User: Here is the target, a YARHG domain-containing protein from Cyanobacteriota: MEGKSDFELDVLRNSVFARYGRRFDRTDLQAYFDSQTWYEPRYSPSQFPNNQLTDLEKSNAQFILDYQKNQ

And here is the starting nanobody: QVQLQESGGGSVQAGGSLKLSCAASGRIRFLYAMGWFRQAPGQDREFVATIDLDGGTNYADSVKGRFTISRDNAKNTGYLQMNSLKPEDTAVYYCAATTRIFASGEEDFDYWGQGTQVTVSS

Predicted structure:
């Protein structure tokens, strides 16, 4: 298994959502973020207000996705 | 350019089931979200369900518990399992897709299929 696994990249991409309190339907992501002391869940995925993210945060998340899919 | 092709539509009696498929082809190096919308005659197109690469799903209230969206990323194909169908589910069903994480409505989906007819008779 790669050292920087797809899961590690999935976590990095989703960390901006977790920082603002988004919950996750993926149980592996939810378990990861539930184990982080800074994580304070507030919103279901469908209720999460994307406009809390800055344009830079959105661009960074999209960049990570593009990296994952161009490999 | 991504092209979407729906299949699996048809006629069924109320209470029946259908499974729709949406195959993506062309420049498909990444599709973040796939979704289904539907349009009955004389009505606006309405959201049905979405699924993203991180396993997040969302459903319209009118289909929750009856419809299940899924995807097979190796085949670049999305699916909509429709159970307990009602005459009110009669519509043309459109597959849609986007490469963007931050898609919130039909205007955020860049790629659309031609639609497949689903007819539910009582």

Where does it sit?

Model: On a mostly helical site that includes target Arg13, Phe17, Ala61, Gln62, Leu65 and Lys69, with loops supplying Arg22, Asp25 and Arg26. All three nanobody CDR loops take part. Numbering runs sequentially along each chain, not by an antibody scheme. Every structure and binding change here is computed, not measured.

User: The first step is F30L/D54T. Binder Phe30 rests on target Lys69. Binder Asp54 forms salt bridges with target Arg13 and Arg26, touches Leu29 and lies near the like-charged Asp10. Is the predicted binder better or worse?

Model: Worse, with no reliable placement on the target. Losing the salt bridges or the aromatic ring could each explain it. The starting design remains the template, the best so far on which each step builds.

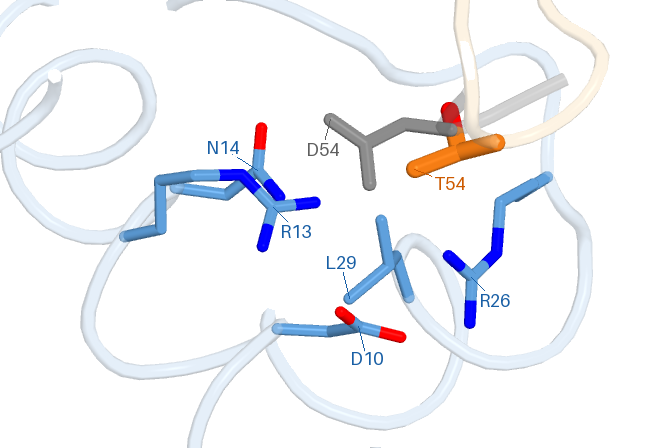
D54T overlaid on the earlier pose near target Arg13 and Arg26, with the old side chain gray, the new one orange and target residues blue. These views use one predicted model apiece and draw its polar contacts as dashes; the discussion ignores those that don't recur across predictions.

User: In N58H/F102Q, binder Asn58 only grazes target Ser46, while binder Phe102 nestles among target Phe17, Asn50, Leu53, Lys58 and Ala61. Is this variant predicted to be the better binder?

Model: No, it is predicted worse, and its position is uncertain. A polar glutamine probably suits that largely nonpolar pocket poorly, though His58 may contribute.

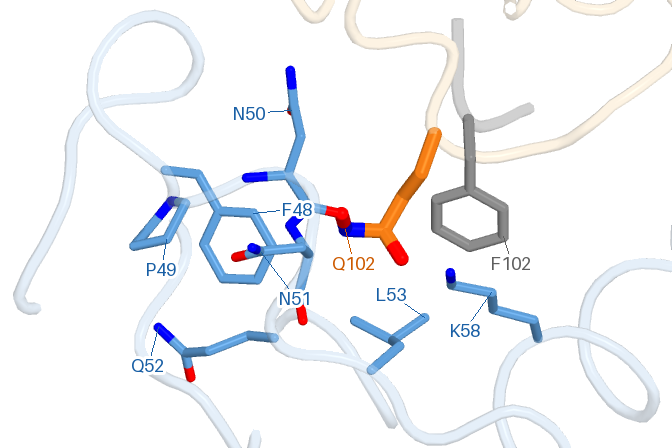
F102Q beside target Asn50, Leu53 and Lys58.

User: Binder Tyr32 lies against target Leu65, and binder Thr99 has a backbone hydrogen bond to target Gln62. Y32R/T99E: good idea or bad idea for binding?

Model: Bad idea; predicted binding drops, and no dependable pose emerges. Both mutations put charge near a hydrophobic patch, which may be costly.

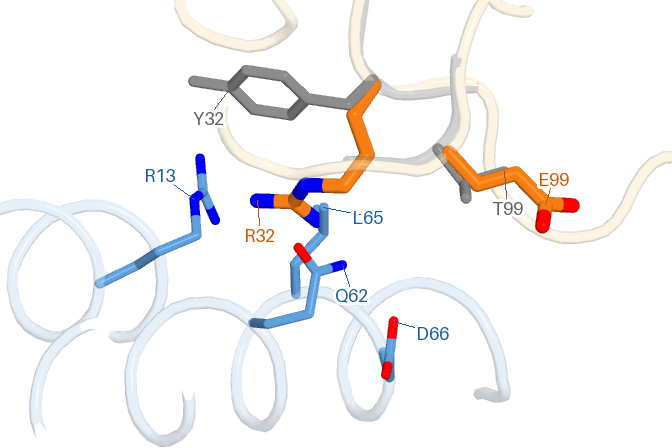
Y32R/T99E overlaid on the earlier pose near target Gln62 and Leu65.

User: D54Q/N58S/I101M changes the binder's salt-bridging Asp54, its lightly engaged Asn58 and its Ile101, which contacts target Arg13, Ala61, Gln62 and Leu65. True or false: it is predicted to bind less tightly than the template.

Model: True, and it has no clear docking position. Glutamine lacks the charge to pair with the target arginines, and flexible methionine may fit less snugly than branched isoleucine. The three effects can't be separated.

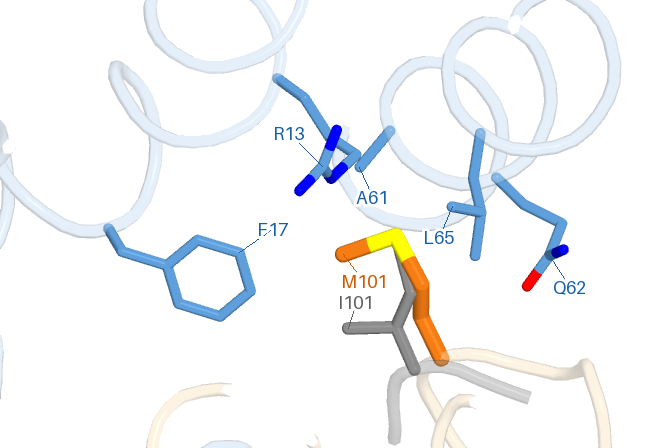
I101M among target Arg13, Phe17, Ala61, Gln62 and Leu65.

User: Binder Gly55 skims target Asp25 and Arg26. Give a verdict on G55Y: tighter, looser or the same?

Model: About the same, as modelled. Tyr55 merely brushes target Asp25, while binder Asp54 gains packing against target Arg26. The ring seems to find room but little to grip, so the template is unchanged.

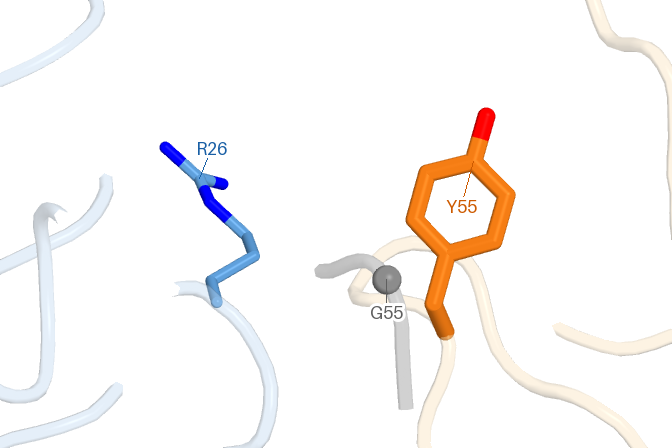
G55Y beside target Arg26.

User: Next is G56S/N58Y/T99L. Binder Gly56 and Asn58 hardly reach target Asp25 and Ser46, respectively, and binder Thr99 has its backbone bond to target Gln62. Does that make a better or a worse binder?

Model: A better one, by prediction. Binder Ser56 and Tyr58 both hydrogen-bond to target Arg22 and pack against Pro45, and the tyrosine also covers Ser46. Binder Leu99 keeps the backbone bond. Hydroxyls and a ring plausibly turn a loose edge into real contact, though no mutation can take sole credit. All three enter the template.

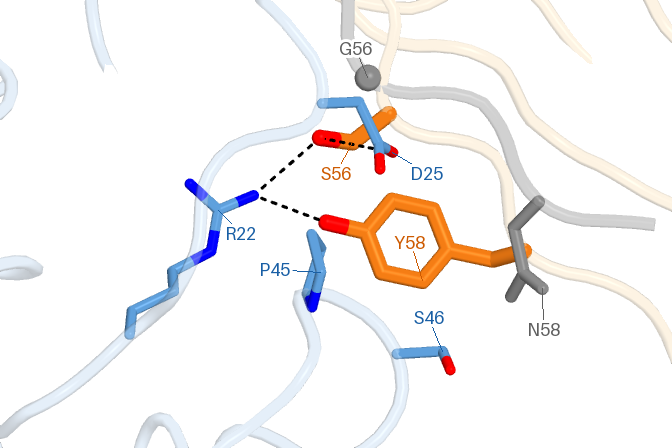
G56S/N58Y near target Arg22, Asp25, Pro45 and Ser46.

User: F30L/Y58E/I101E replaces the binder's Phe30 on target Lys69, its new Tyr58 on target Pro45, and its Ile101, which now also touches target Phe17. Is this predicted to be the better binder?

Model: No, predicted far worse, without a trustworthy pose. Burying a carboxylate among target Phe17, Ala61 and Leu65 is probably expensive even with Arg13 nearby, and two aromatic rings disappear as well.

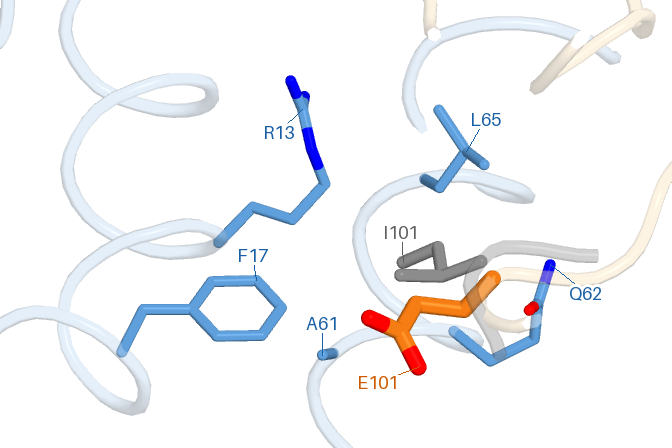
I101E overlaid on the earlier pose among target Arg13, Phe17, Ala61 and Leu65.

User: What about F30P alone, at the binder ring that leans on target Lys69? Good idea or bad idea?

Model: Bad idea; expected binding falls sharply, and the placement becomes unreliable. This shows that position 30 matters, although proline could act either by removing the ring or by distorting CDR1.

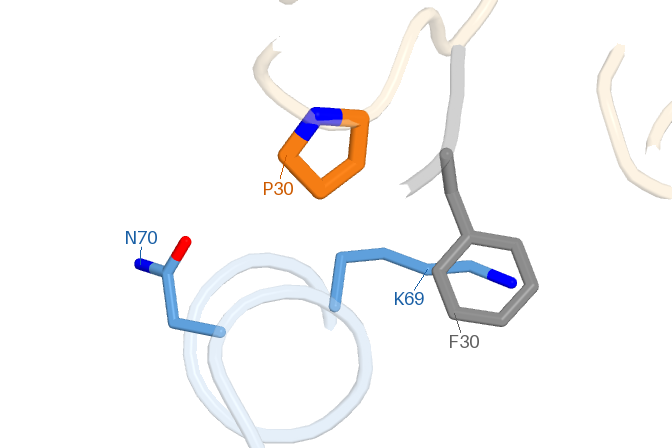
F30P near target Lys69 and Asn70.

User: D54T/I101Q/F102L alters binder Asp54, paired with target Arg13 and Arg26, plus binder Ile101 and Phe102, which flank target Phe17 and Ala61. True or false: predicted binding is weaker than the template's.

Model: True, much weaker, and no convincing complex forms. The variant gives up a charge, makes a nonpolar contact polar and shrinks the pocket's occupant. Any of these might be responsible.

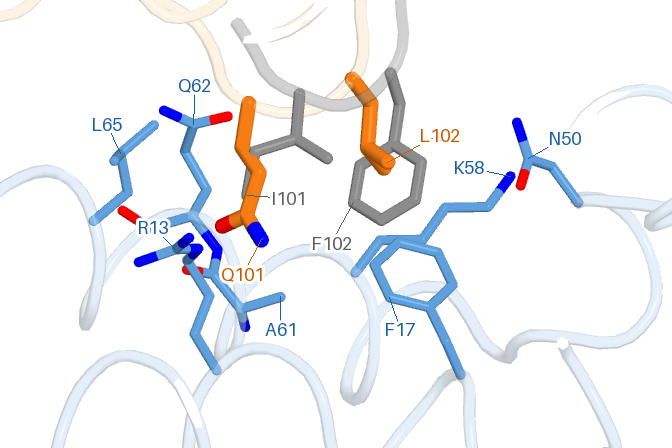
I101Q/F102L overlaid on the earlier pose near target Phe17, Lys58, Ala61 and Leu65.

User: Binder Phe109, in CDR3, has no consistent contact with the target. Your verdict on F109Y: tighter, looser or the same?

Model: Tighter, in the prediction. Tyr109 makes no lasting contact either, so the interface doesn't explain the gain. The hydroxyl might help steady the loop. Tyr109 joins the template.

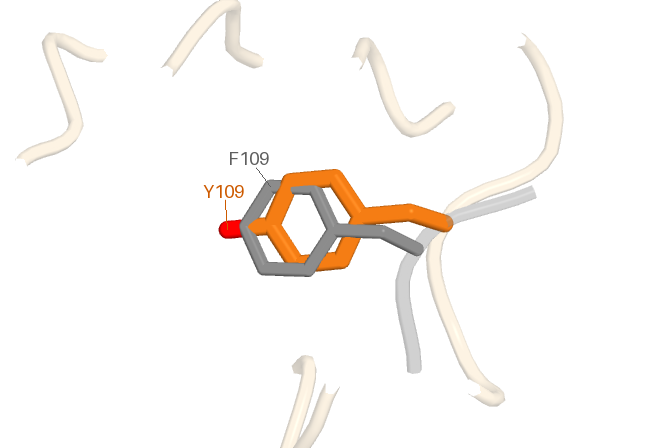
F109Y, with no target residue close enough to be drawn.

User: In A33L/L53M, binder Ala33 has no stable target contact, and binder Leu53 only brushes target Arg13, Leu65 and Lys69. Better or worse?

Model: A far better binder, as computed. Binder Met53 packs against target Leu65, perhaps because its longer, flexible chain reaches where leucine falls short. Binder Leu33 stays off the target but could brace the loops from within. Their shares are unknown, and both are carried forward.

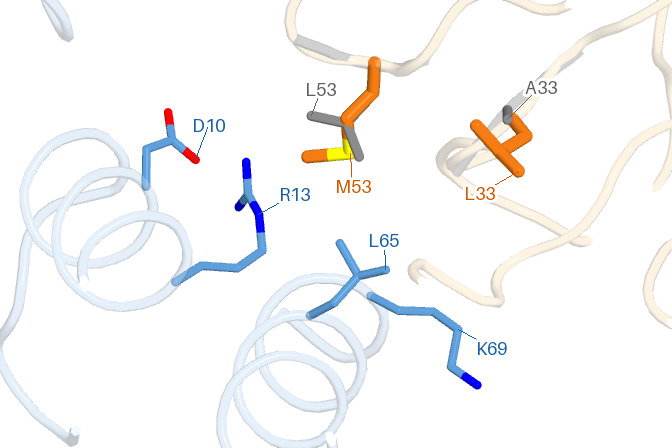
A33L/L53M near target Arg13, Leu65 and Lys69.

User: Binder Phe30 now spans target Leu65, Gln68 and Lys69, and binder Tyr32 still meets target Leu65. Is F30L/Y32I predicted to be the better binder?

Model: No, predicted far worse, with no settled pose. Both replacements are hydrophobic, which suggests that this helix face needs the breadth or shape of at least one ring.

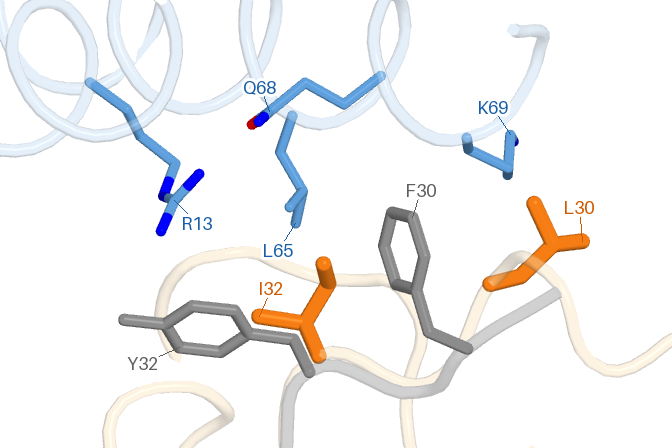
F30L/Y32I overlaid on the earlier pose near target Leu65, Gln68 and Lys69.

User: Y32W/G55Y/S56A changes binder Tyr32 on target Leu65, binder Gly55 at the fringe of target Asp25, and binder Ser56, now hydrogen-bonded to Asp25 and resting on target Pro45. Good idea or bad idea?

Model: Bad idea; modelled binding drops steeply. Binder Trp32 reaches target Arg13 and Leu65, but binder Met53 loses Leu65. Binder Ala56 keeps Pro45 without the hydrogen bond, and Tyr55 still just skims Asp25. Binder Asp54 leaves the like-charged target Asp10 but loses a hydrogen bond to Asn14. Since G55Y was neutral earlier, crowding by tryptophan or the missing hydroxyl seems the likelier cause.

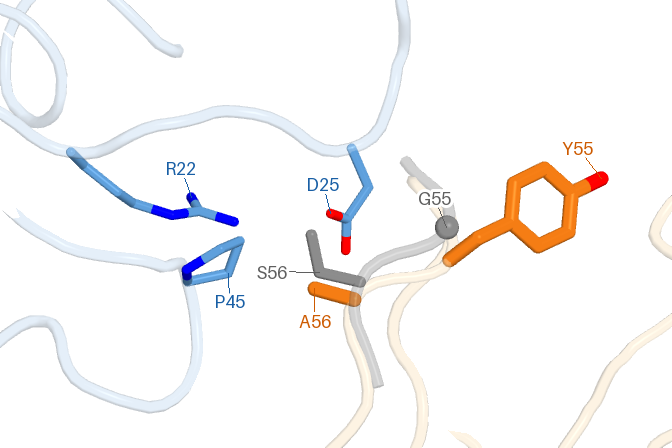
G55Y/S56A near target Arg22, Asp25 and Pro45.

User: F30S/M53Q/T57H swaps binder Phe30 and Met53, both on target Leu65, and binder Thr57, which grazes target Asp25 and Ser46. True or false: it is expected to bind less tightly than the template.

Model: True. Binder Gln53 gains a hydrogen bond to target Lys69, but Ser30 hardly touches that lysine, and His57 stays peripheral. Binder Arg29 loses its packing on target Gln71, and binder Asp54 again moves off target Asp10 and Asn14. One polar bond probably can't replace the nonpolar cover over Leu65.

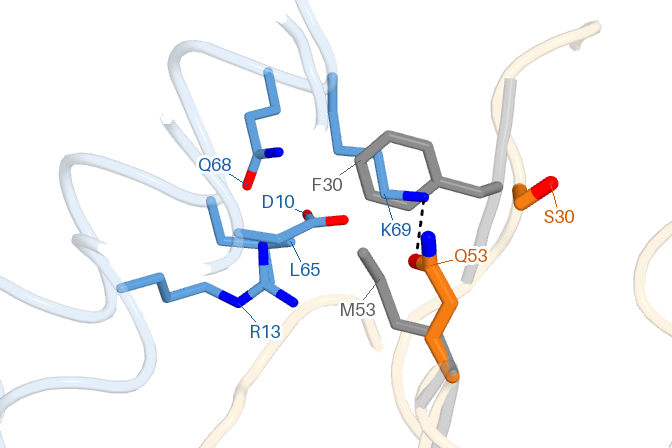
F30S/M53Q near target Leu65, Gln68 and Lys69.

User: Binder Arg100 makes only glancing contact with target Gln62. Your verdict on R100S?

Model: Much looser, by prediction. Ser100 touches Gln62 just as lightly, and contacts even appear elsewhere: binder Asp52 and Tyr58 engage target Arg22, and binder Phe102 meets target Ala61. These don't account for the loss. Arginine may help hold CDR3 in shape.

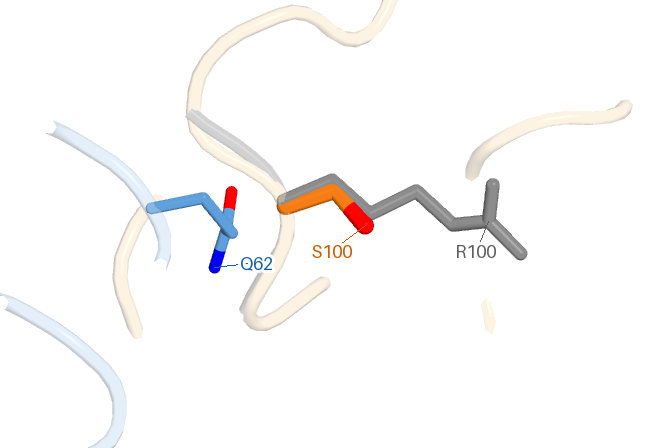
R100S beside target Gln62.

User: F30P/S56Y changes the binder's ring on target Leu65, Gln68 and Lys69, and its serine at target Asp25 and Pro45. Better or worse?

Model: Far worse in the prediction, with no credible placement. F30P was already damaging alone, so this says little about tyrosine at 56.

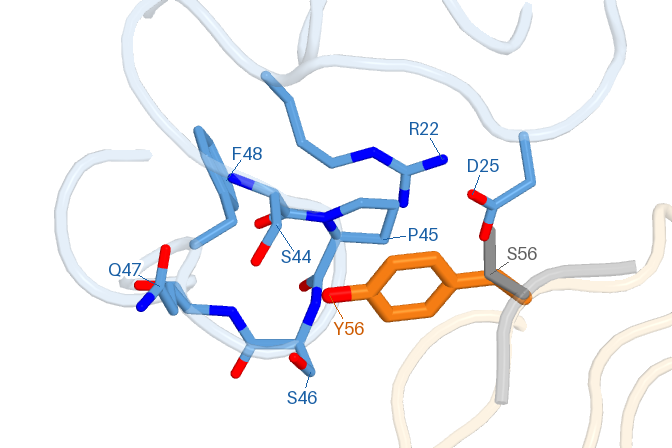
S56Y overlaid on the earlier pose near target Arg22, Asp25 and Pro45.

User: S56K changes only that binder serine, with its hydrogen bond to target Asp25. Is it predicted to be the better binder?

Model: No, predicted far worse, and its pose is in doubt. Lysine could in principle pair with Asp25, but it may be too long for the space or be repelled by target Arg22.

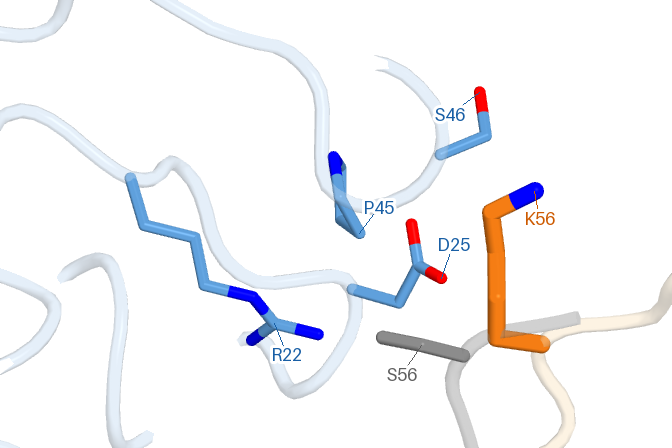
S56K among target Arg22, Asp25, Pro45 and Ser46.

User: Which design comes out best?

Model: The template carrying A33L/L53M/G56S/N58Y/T99L/F109Y, which has a confidently modelled interface and is predicted to bind far better than the start: QVQLQESGGGSVQAGGSLKLSCAASGRIRFLYLMGWFRQAPGQDREFVATIDMDGSTYYADSVKGRFTISRDNAKNTGYLQMNSLKPEDTAVYYCAATLRIFASGEEDYDYWGQGTQVTVSS

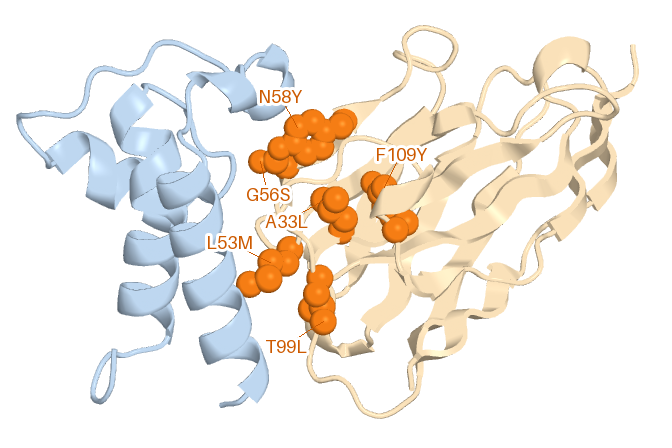
The final complex, with the target pale blue, the binder pale orange and side chains that differ from the start as orange spheres.

User: So what does this target want from a binder?

Model: The predictions favor nonpolar cover over its helices. Binder Ile101 and Phe102 gather around target Phe17, while binder Phe30, Tyr32 and Met53 cover target Leu65. Binder Leu99 hydrogen-bonds through its backbone to target Gln62 and packs on Lys69.

Beside that core, they favor an acid at binder 54 for target Arg13 and Arg26, a small hydroxyl at 56 for target Asp25, and an aromatic at 58 over target Pro45. Binder Arg100, Tyr109 and possibly Leu33 seem to help with little or no direct contact.

They disfavor charged or polar replacements in the core, loss of the CDR1 rings, proline at binder 30, lysine at 56 and serine at 100. Only those last three are tested alone, so the other warnings are less certain.